User: How can an antibody grip a surface crowded with carboxylates yet broken by greasy patches? My target is acyl carrier protein from Bacillota.

Target: MTEEVILEKIIALIKKQRSRIDFDITEKTALKDDLGVDSIELVEFVINIEDEFGIDIPDEDVDGMVSMGDMLNYLVKRLNQS

Starting antibody Fv: VH: QVQLQESGPGLVKPSETLSLTCTVSGFSLTLYYLHWVRQAPGKGLEWLGVISTNGRTSYNTPFTSRLTISVDTSKNQFSLKLSSVTAADTAVYYCARNHARALDHWGQGTLVTVSS VL: EIVLTQSPDFQSVTPKEKVTITCRASQSVGKLLHWYQQKPDQSPKLLIKHASTLESGIPSRFSGSGSGTDFTLTINSLEAEDAATYYCQQYLGTSYTFGQGTKLEIK

This is the structural model for those sequences.
């Protein structure tokens, strides 16, 4: 699965979870600050990612993520190493 | 197809160690958390513990001193050891695959009886 | 520890009835609540994940709702094969808990 396809899927999941996004989502988009989620919403987003990509993500790996780019890079690594 | 199968002795003597193995197929052990759950005859489901994709374990509080969960990725297996068993540990033991925080595939279960 | 309390413990039901089972969490779990069906002498089977998402292959007569602390499993037009014990379950962080179960019998 290519990086571009992974990014497209992530953006689609964000748009499904958030009914209104009026800015472009990029790799620099902050998971918390730009998407305005509380800690439960972040866990739910991560679960949507796990469900879409068929992997389980340890909580400690999520704790190290700040931006969409961090999530994208993480997924590229996990999906290519499996 | 995703499959999990428990194996091990069906009879264990009190004070000994209960040892079970779950053999998996149809998925990579590096992608999913793996759980052990048990069910005493006529009772509800009881979560025992989980091993994460990086080998970190978490156990239900009553079992923290007696339970060990481990994984052998080269054999597609993960295992359970429960020390110092009593009759209260008689149960059907299930292994299960975690996905997105739900247990989406379960083994068929194996009954372990603790009896002298 | 998060305690899940199901209601009722047992219910005798007539085919084609609508059946509702509840699960209450001792603290909020968001939508991180799942439902399992266990038929006699069988392993549990995942029915509904994340409060309301129906697992693939599960009949559409099953539905789930709720968030936070109060959750409901609904079976529209019960069928005889739905005689089973139903469990709710949550996994927040590293803690995993099941409800005590709700047994449904047909009659």
């Amino acid at each position: 699965m290519t990086e571009e396809v992974i990014l497209e899927k992530i953006i689609a999941l964000i748009k499904k979870q958030r009914s209104r996004i009026d800015f472009d989502i990029t790799e620099k988009t902050a998971l918390k600050d730009d998407l305005g989620v509380d800690s439960i919403e972040l866990v739910e987003f991560v679960i949507n990612i796990e469900d879409e990509f068929g992997i389980d993500i340890p909580d400690e790996d999520v704790d190290g993520m700040v931006s969409m780019g961090d999530m994208l890079n993480y997924l590229v690594k996990r999906l290519n190493q499996s | 197809q995703v499959q999990l199968q428990e194996s091990g002795p069906g009879l264990v003597k009190p004070s000994e160690t209960l040892s079970l193995t779950c053999t998996v197929s149809g998925f990579s052990l590096t992608l999913y958390y793996l759980h052990w759950v048990r069910q005493a005859p006529g009772k509800g489901l009881e979560w025992l513990g989980v091993i994460s994709t990086n080998g970190r374990t978490s156990y239900n509080t009553p079992f923290t001193s007696r339970l060990t969960i481990s994984v052998d990725t080269s054999k597609n297996q993960f295992s359970l050891k429960l020390s110092s068993v009593t009759a209260a540990d008689t149960a059907v033991y299930y292994c299960a695959r975690n996905h997105a925080r739900a247990l989406d595939h379960w083994g068929q279960g194996t009954l372990v009886t603790v009896s002298s | 520890e998060i305690v899940l309390t199901q209601s009722p413990d047992f219910q005798s039901v007539t085919p084609k009835e609508k059946v509702t089972i509840t699960c209450r969490a001792s603290q909020s779990v968001g939508k991180l609540l799942h439902w399992y069906q266990q038929k006699p002498d069988q392993s549990p089977k995942l029915l509904i994940k994340h409060a309301s998402t129906l697992e693939s292959g599960i009949p559409s007569r099953f539905s789930g709702s709720g968030s936070g602390t109060d959750f409901t499993l609904t079976i529209n037009s019960l069928e005889a094969e739905d005689a089973a014990t139903y469990y709710c379950q949550q996994y927040l962080g590293t803690s995993y808990t099941f409800g005590q179960g709700t047994k449904l019998e047909i009659k």

Reply: In general, it must replace the water around any acids it buries while covering the exposed hydrocarbon. The structures and binding effects here are a prediction model's presumably reasonable guesses, and none is measured. H: and L: mark the heavy and light chains, target residues have no prefix, and numbering is sequential along each chain. Each round modifies the reference, the best design so far.

User: What do H:T30Q and H:N98R do together?

Reply: The H:Thr30 backbone hydrogen-bonds to Arg78, and H:Asn98 in CDR-H3 bonds to Asp56. The pair is predicted to diminish binding and is dropped. No reliable pose emerges. Arginine may be too long to replace asparagine, though either change could be responsible.

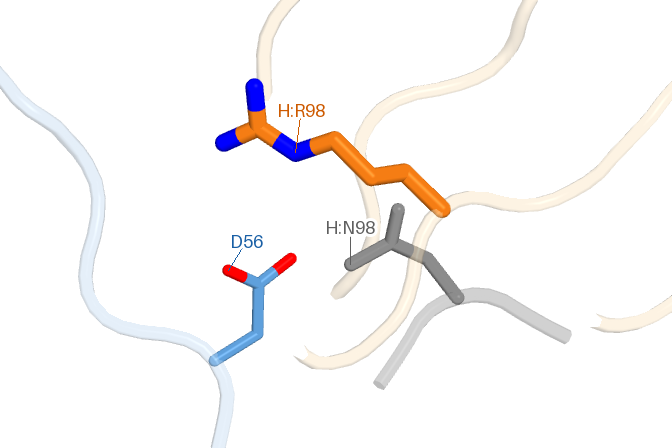
H:N98R near Asp56, with the old side chain gray, the new orange and target residues blue. Each close-up shows one of several predicted models, with close polar atoms joined by dashes; the text counts only contacts that most of the models share.

User: What about H:A100Y with L:S28T?

Reply: H:Ala100 rests against Asp51 and bonds to Asp56 through its backbone, while L:Ser28 in CDR-L1 grazes Ile40. This variant is far inferior by the score. Its placement is uncertain, but tyrosine plausibly overfills alanine's space.

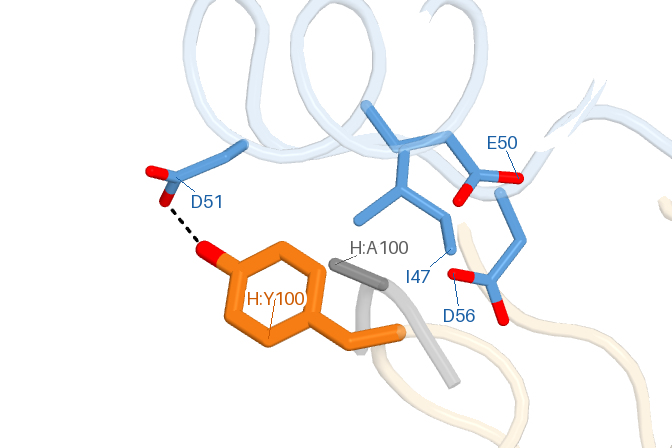
H:A100Y among Ile47, Glu50, Asp51 and Asp56.

User: And H:L31K with H:N54P?

Reply: H:Leu31 in CDR-H1 touches Ile55 and Ser82 and pairs backbones with Asp56. H:Asn54 in CDR-H2 hydrogen-bonds to Glu60. The changes are predicted to destabilize the complex greatly, leaving no trustworthy pose. Proline cannot donate that hydrogen bond and may distort the loop, though its effect is not isolated.

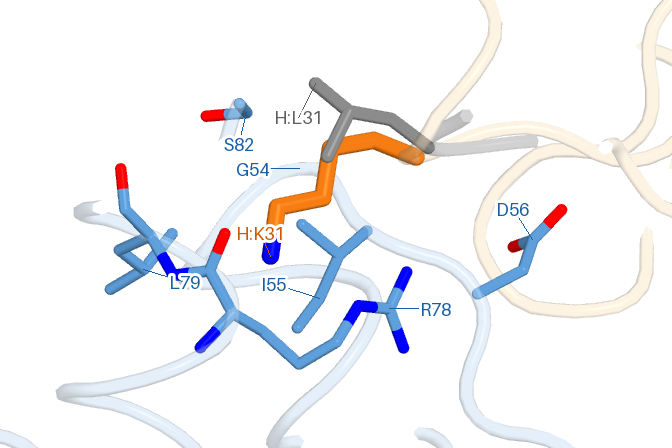
H:L31K laid onto the reference pose near Ile55, Asp56 and Ser82.

User: What does H:T30D do alone?

Reply: H:Thr30 holds Arg78 through its backbone. Predicted binding is about unchanged, so the reference stays. Aspartate keeps the bond, presumably because it needs no particular side chain.

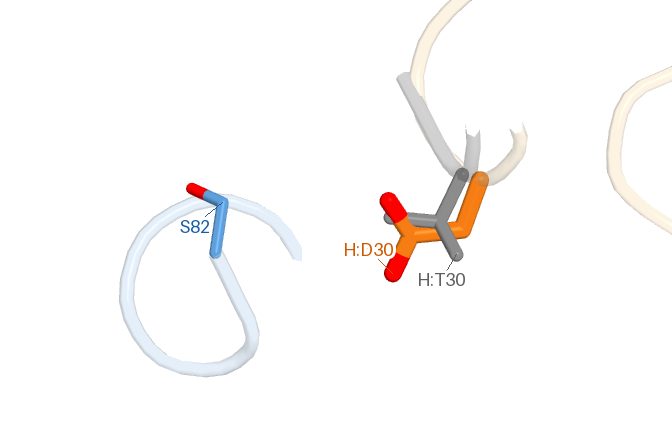
H:T30D beside Ser82.

User: Suppose H:T30D comes with H:N98F.

Reply: The original residues bond to Arg78 and Asp56, respectively. This pair is predicted to diminish binding sharply, and its contacts cannot be assigned. Since H:T30D alone is neutral, phenylalanine is the likely cause: it adds bulk and cannot hydrogen-bond to Asp56.

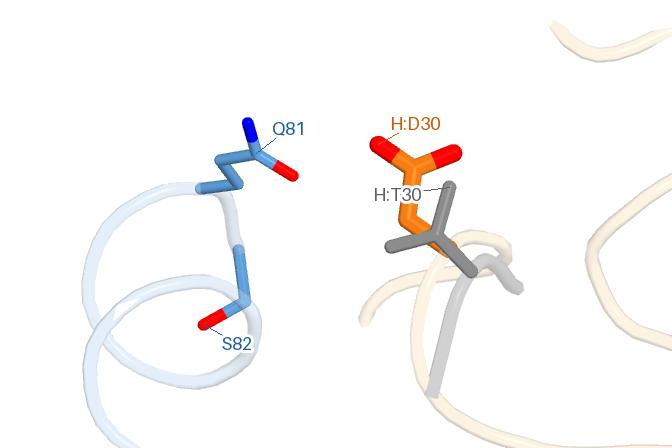
H:T30D laid onto the reference pose near Gln81 and Ser82.

User: How does L:H50V fare?

Reply: L:His50 in CDR-L2 lies against Ile47. The variant is about level by the score and is not kept. Valine only brushes Ile47 and H:Ala100 loses Asp51, but new contacts, including a hydrogen bond from L:Tyr91 to Asp59, may compensate.

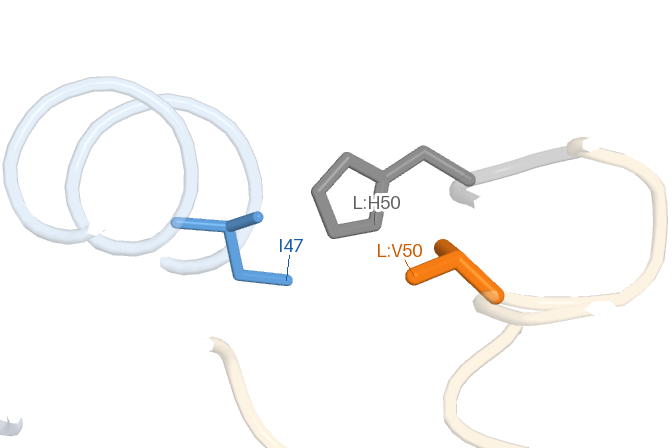
L:H50V beside Ile47.

User: What about H:T30R with H:Y32H?

Reply: H:Thr30 has its backbone bond to Arg78, while H:Tyr32 touches Gly54 and hydrogen-bonds to its backbone. The pair is predicted to boost binding and becomes the reference. Arginine keeps the existing bond, adds bonds to the Arg78 and Gln81 backbones, and lies against Gln81. Histidine just skims Gly54 and Asp56. Either arginine's reach or the smaller ring could explain the gain.

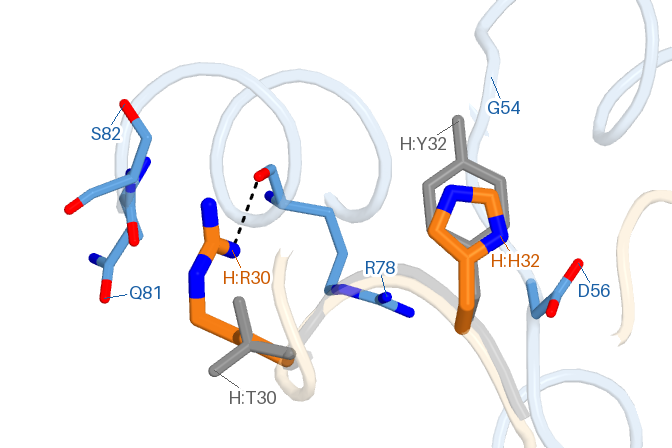
H:T30R and H:Y32H with Gly54, Asp56, Arg78 and Gln81.

User: And L:Y96V?

Reply: L:Tyr96 in CDR-L3 has no consistent contact with the target. The change is predicted to stabilize the complex greatly and is carried forward. Valine has none either, but L:Leu32 gains contact with Ile47, and L:His50 with Ile47 and Asp51, while L:Tyr91 loses Ile47. The effect seems indirect, with a smaller residue perhaps letting neighboring loops settle against the helix.

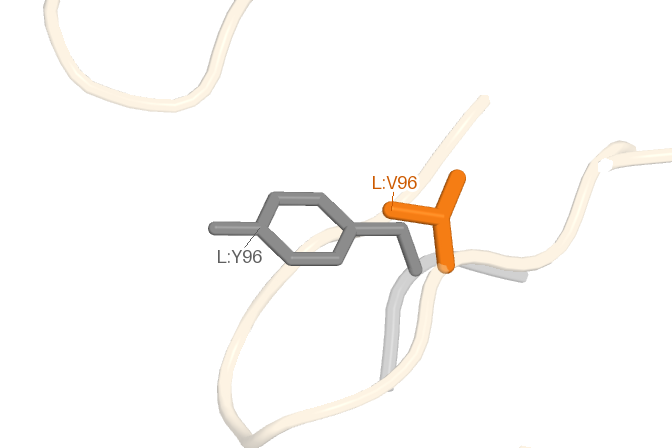
L:Y96V, with no target residue close enough to draw.

User: What happens with H:A100L?

Reply: H:Ala100 now sits against Glu50 and Asp51, its backbone bonded to Asp56. Leucine is far inferior by the score. It touches Ile47 and Glu50 but loses the backbone bond, while H:Asn98 loses packing against Asp56 and H:His99 loses Asp51. The extra bulk probably pries CDR-H3 away.

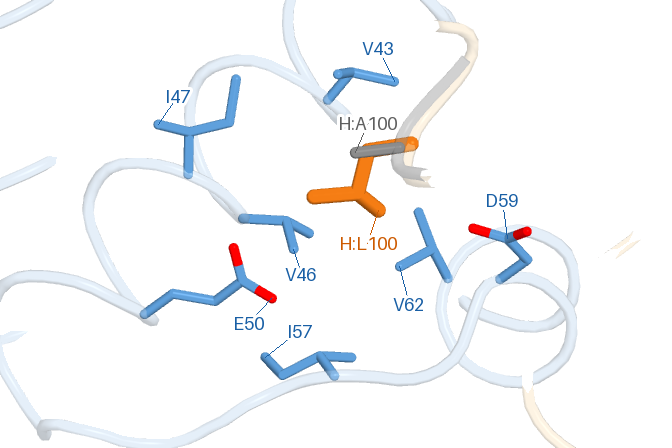
H:A100L near Ile47 and Glu50, with the old binder laid onto the new pose.

User: How about H:R30T with H:H99L?

Reply: H:Arg30 engages Arg78 and Gln81, and H:His99 touches and hydrogen-bonds to Asp51. The result is superior by the score and becomes the reference. Threonine retains only the Arg78 backbone bond, leucine covers Gly54 and Ile55, and H:Ala100 gains Ile47. Nonpolar packing may outweigh the lost hydrogen bonds, although neither change is tested alone.

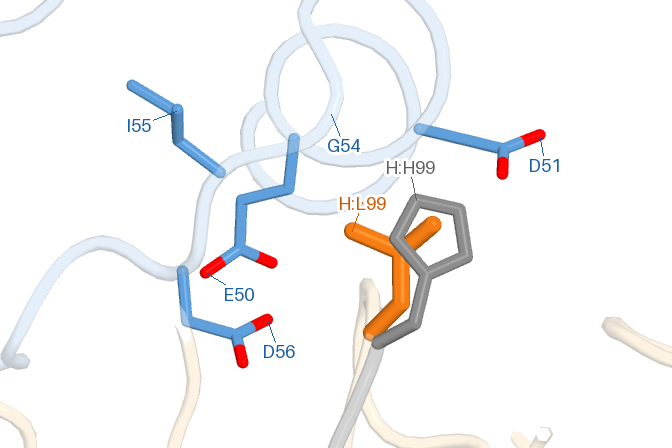
H:H99L with Asp51, Gly54 and Ile55.

User: What do H:R101L and L:S28Y do?

Reply: H:Arg101 lies along Ile47 and forms a salt bridge with Asp59, while L:Ser28 grazes Ile40. Together the changes are predicted to diminish binding severely, with no dependable pose. Losing the salt bridge is a plausible cause, though the added tyrosine may contribute.

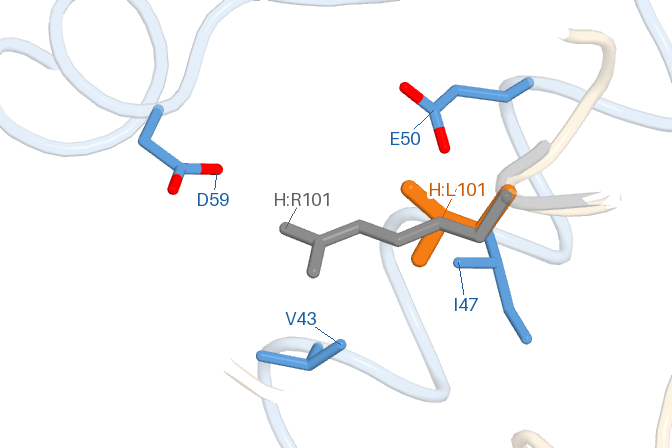
H:R101L laid onto the reference pose near Ile47 and Asp59.

User: And H:Y33L with H:N54K?

Reply: H:Tyr33 covers Asp56 and Pro58, bonds to the Ile57 backbone, and holds Asp56 through its own backbone. H:Asn54 touches Pro58 and bonds to Glu60. The pair is predicted to destabilize the complex markedly. The new geometry is unresolved, but changing both neighbors of Pro58 may spoil the fit around that loop.

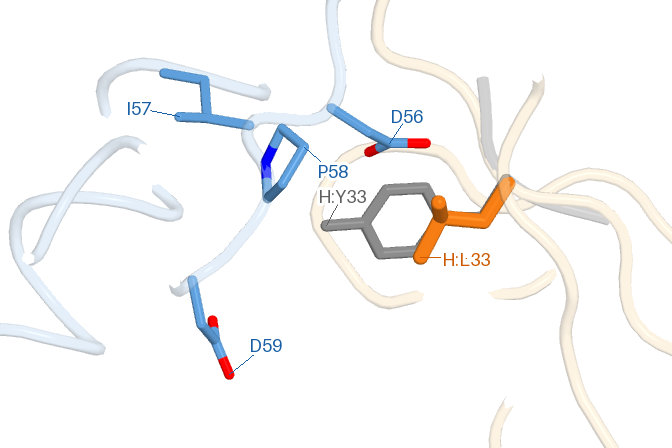
H:Y33L laid onto the reference pose near Asp56, Ile57 and Pro58.

User: What about H:L99V with H:A100V?

Reply: H:Leu99 covers Gly54 and Ile55, and H:Ala100 nestles among Ile47, Glu50 and Asp51 while bonding to Asp56. By the score, this variant is far inferior. H:Val100 keeps alanine's contacts, but H:Val99 only brushes Asp56. H:Asn98 also loses packing against Asp56, and L:Lys31 loses Glu44. Two adjacent beta-branched residues may shift the loop, or valine may simply lack leucine's reach.

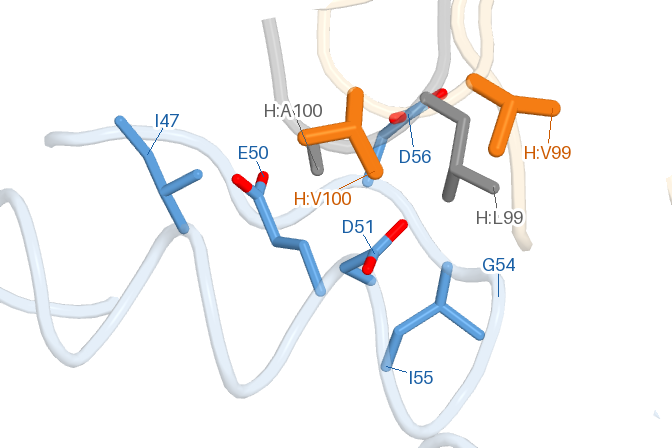
H:L99V and H:A100V with Ile47, Asp51, Gly54, Ile55 and Asp56.

User: How do H:Y33N and H:L34G fare?

Reply: H:Tyr33 contacts Asp56, Ile57 and Pro58, whereas H:Leu34 has no lasting target contact. Predicted binding hardly moves, and the reference stands. Asparagine keeps the backbone bond and packing at Asp56 but loses the other two partners, and glycine stays out of contact. H:Arg101 gains Val43 as L:Lys31 loses Ile47. The backbone bond may matter more than the ring.

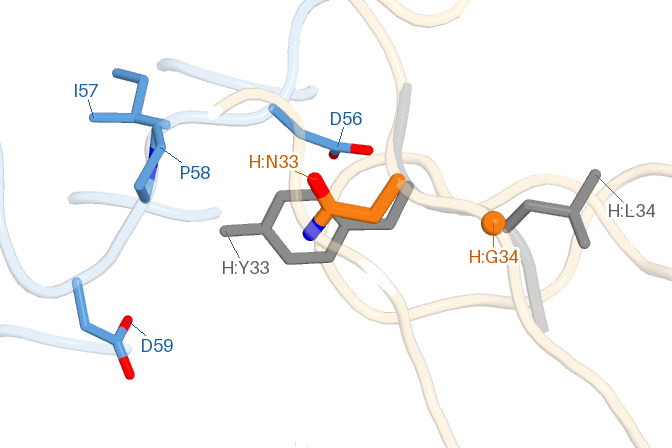
H:Y33N and H:L34G near Asp56, Ile57 and Pro58.

User: What does L:K49H do?

Reply: L:Lys49, a framework residue, forms a salt bridge with Asp51. The change is predicted to diminish binding. Histidine scarcely reaches Asp51, H:Ala100 loses Ile47, and L:Lys31 loses packing against Glu44 and Ile47. A shorter, mostly neutral side chain probably cannot sustain the ion pair.

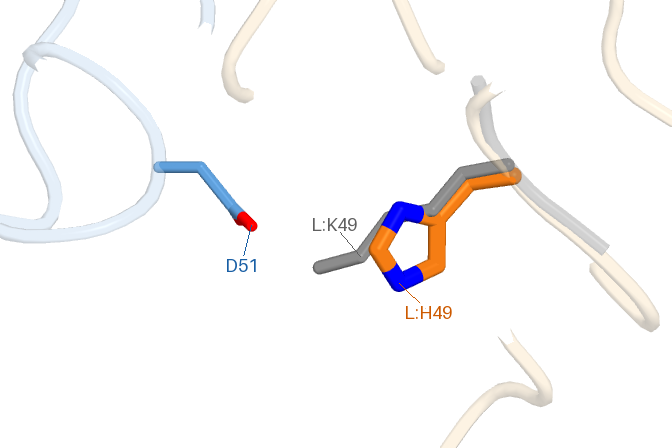
L:K49H beside Asp51.

User: And H:T30I with L:L32K?

Reply: H:Thr30 bonds to Arg78, and L:Leu32 in CDR-L1 covers Val43 and Ile47. The pair is predicted to destabilize the complex strongly, and no clear pose results. Since heavy position 30 accepts other residues, placing a charge on the greasy patch is the likelier cause.

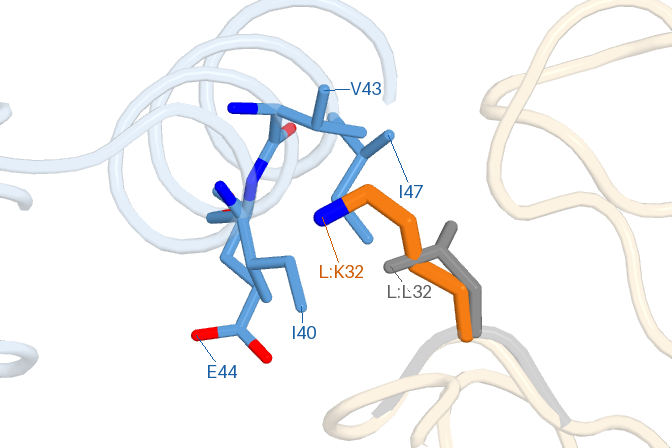
L:L32K laid onto the reference pose near Val43 and Ile47.

User: What about H:L31Q with H:Y33K?

Reply: H:Leu31 touches Ile55, H:Tyr33 contacts Asp56 through Pro58, and both use their backbones to bond to Asp56. The variant is about equal by the score and is not adopted. Both backbone bonds survive, and glutamine still touches Ile55. Lysine loses Ile57 and Pro58, perhaps offset by H:Arg101 and L:Leu92 gaining Val43.

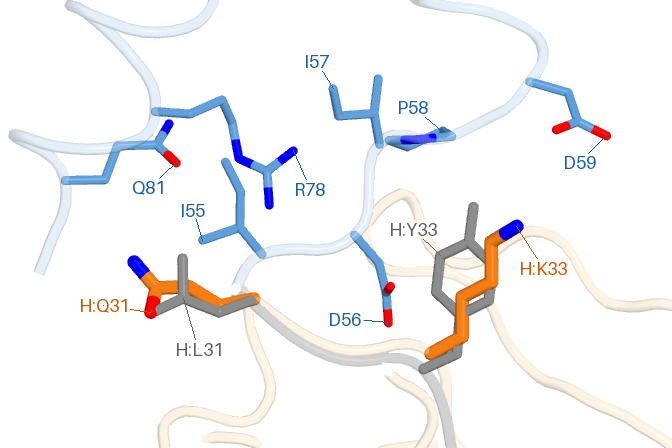
H:L31Q and H:Y33K with Ile55, Asp56, Ile57 and Pro58.

User: Which design is best overall, and what does this target want?

Reply: The best carries H:Y32H, H:H99L and L:Y96V, and is far superior to the start by the score.

Its sequence: VH: QVQLQESGPGLVKPSETLSLTCTVSGFSLTLHYLHWVRQAPGKGLEWLGVISTNGRTSYNTPFTSRLTISVDTSKNQFSLKLSSVTAADTAVYYCARNLARALDHWGQGTLVTVSS VL: EIVLTQSPDFQSVTPKEKVTITCRASQSVGKLLHWYQQKPDQSPKLLIKHASTLESGIPSRFSGSGSGTDFTLTINSLEAEDAATYYCQQYLGTSVTFGQGTKLEIK

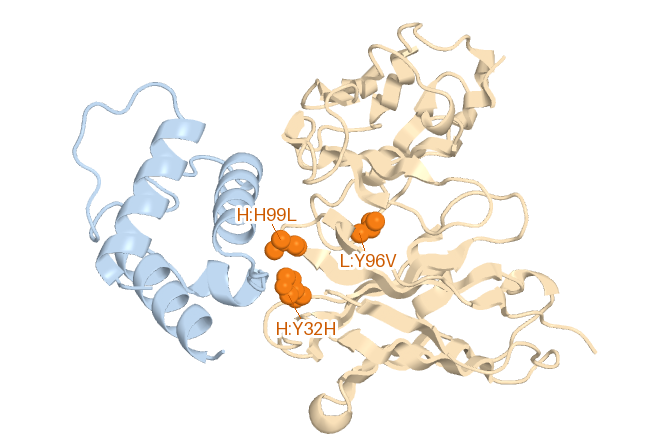
The final complex, with the target pale blue, the binder pale orange and side chains that differ from the start as orange spheres.

The predictions favor surrounding Asp56 with hydrogen bonds, from H:Asn98 and the backbones of heavy residues 31, 33 and 100. They favor long cations at H:Arg101 and L:Lys49 for Asp59 and Asp51, and a hydrogen-bond donor at H:Asn54 for Glu60. Leucine suits the nonpolar stretches, with H:Leu99 over Gly54 and Ile55 and L:Leu32 over Val43 and Ile47. Compact side chains are favored at H:Ala100 and, behind the interface, L:Val96.

Heavy positions 30, 31 and 33 tolerate some variation where their backbone bonds survive. Although several warnings rest on paired changes, the predictions argue against bulk at heavy positions 98 and 100, proline or lysine at heavy 54, charge at light 32, and removing the salt bridges to Asp51 or Asp59.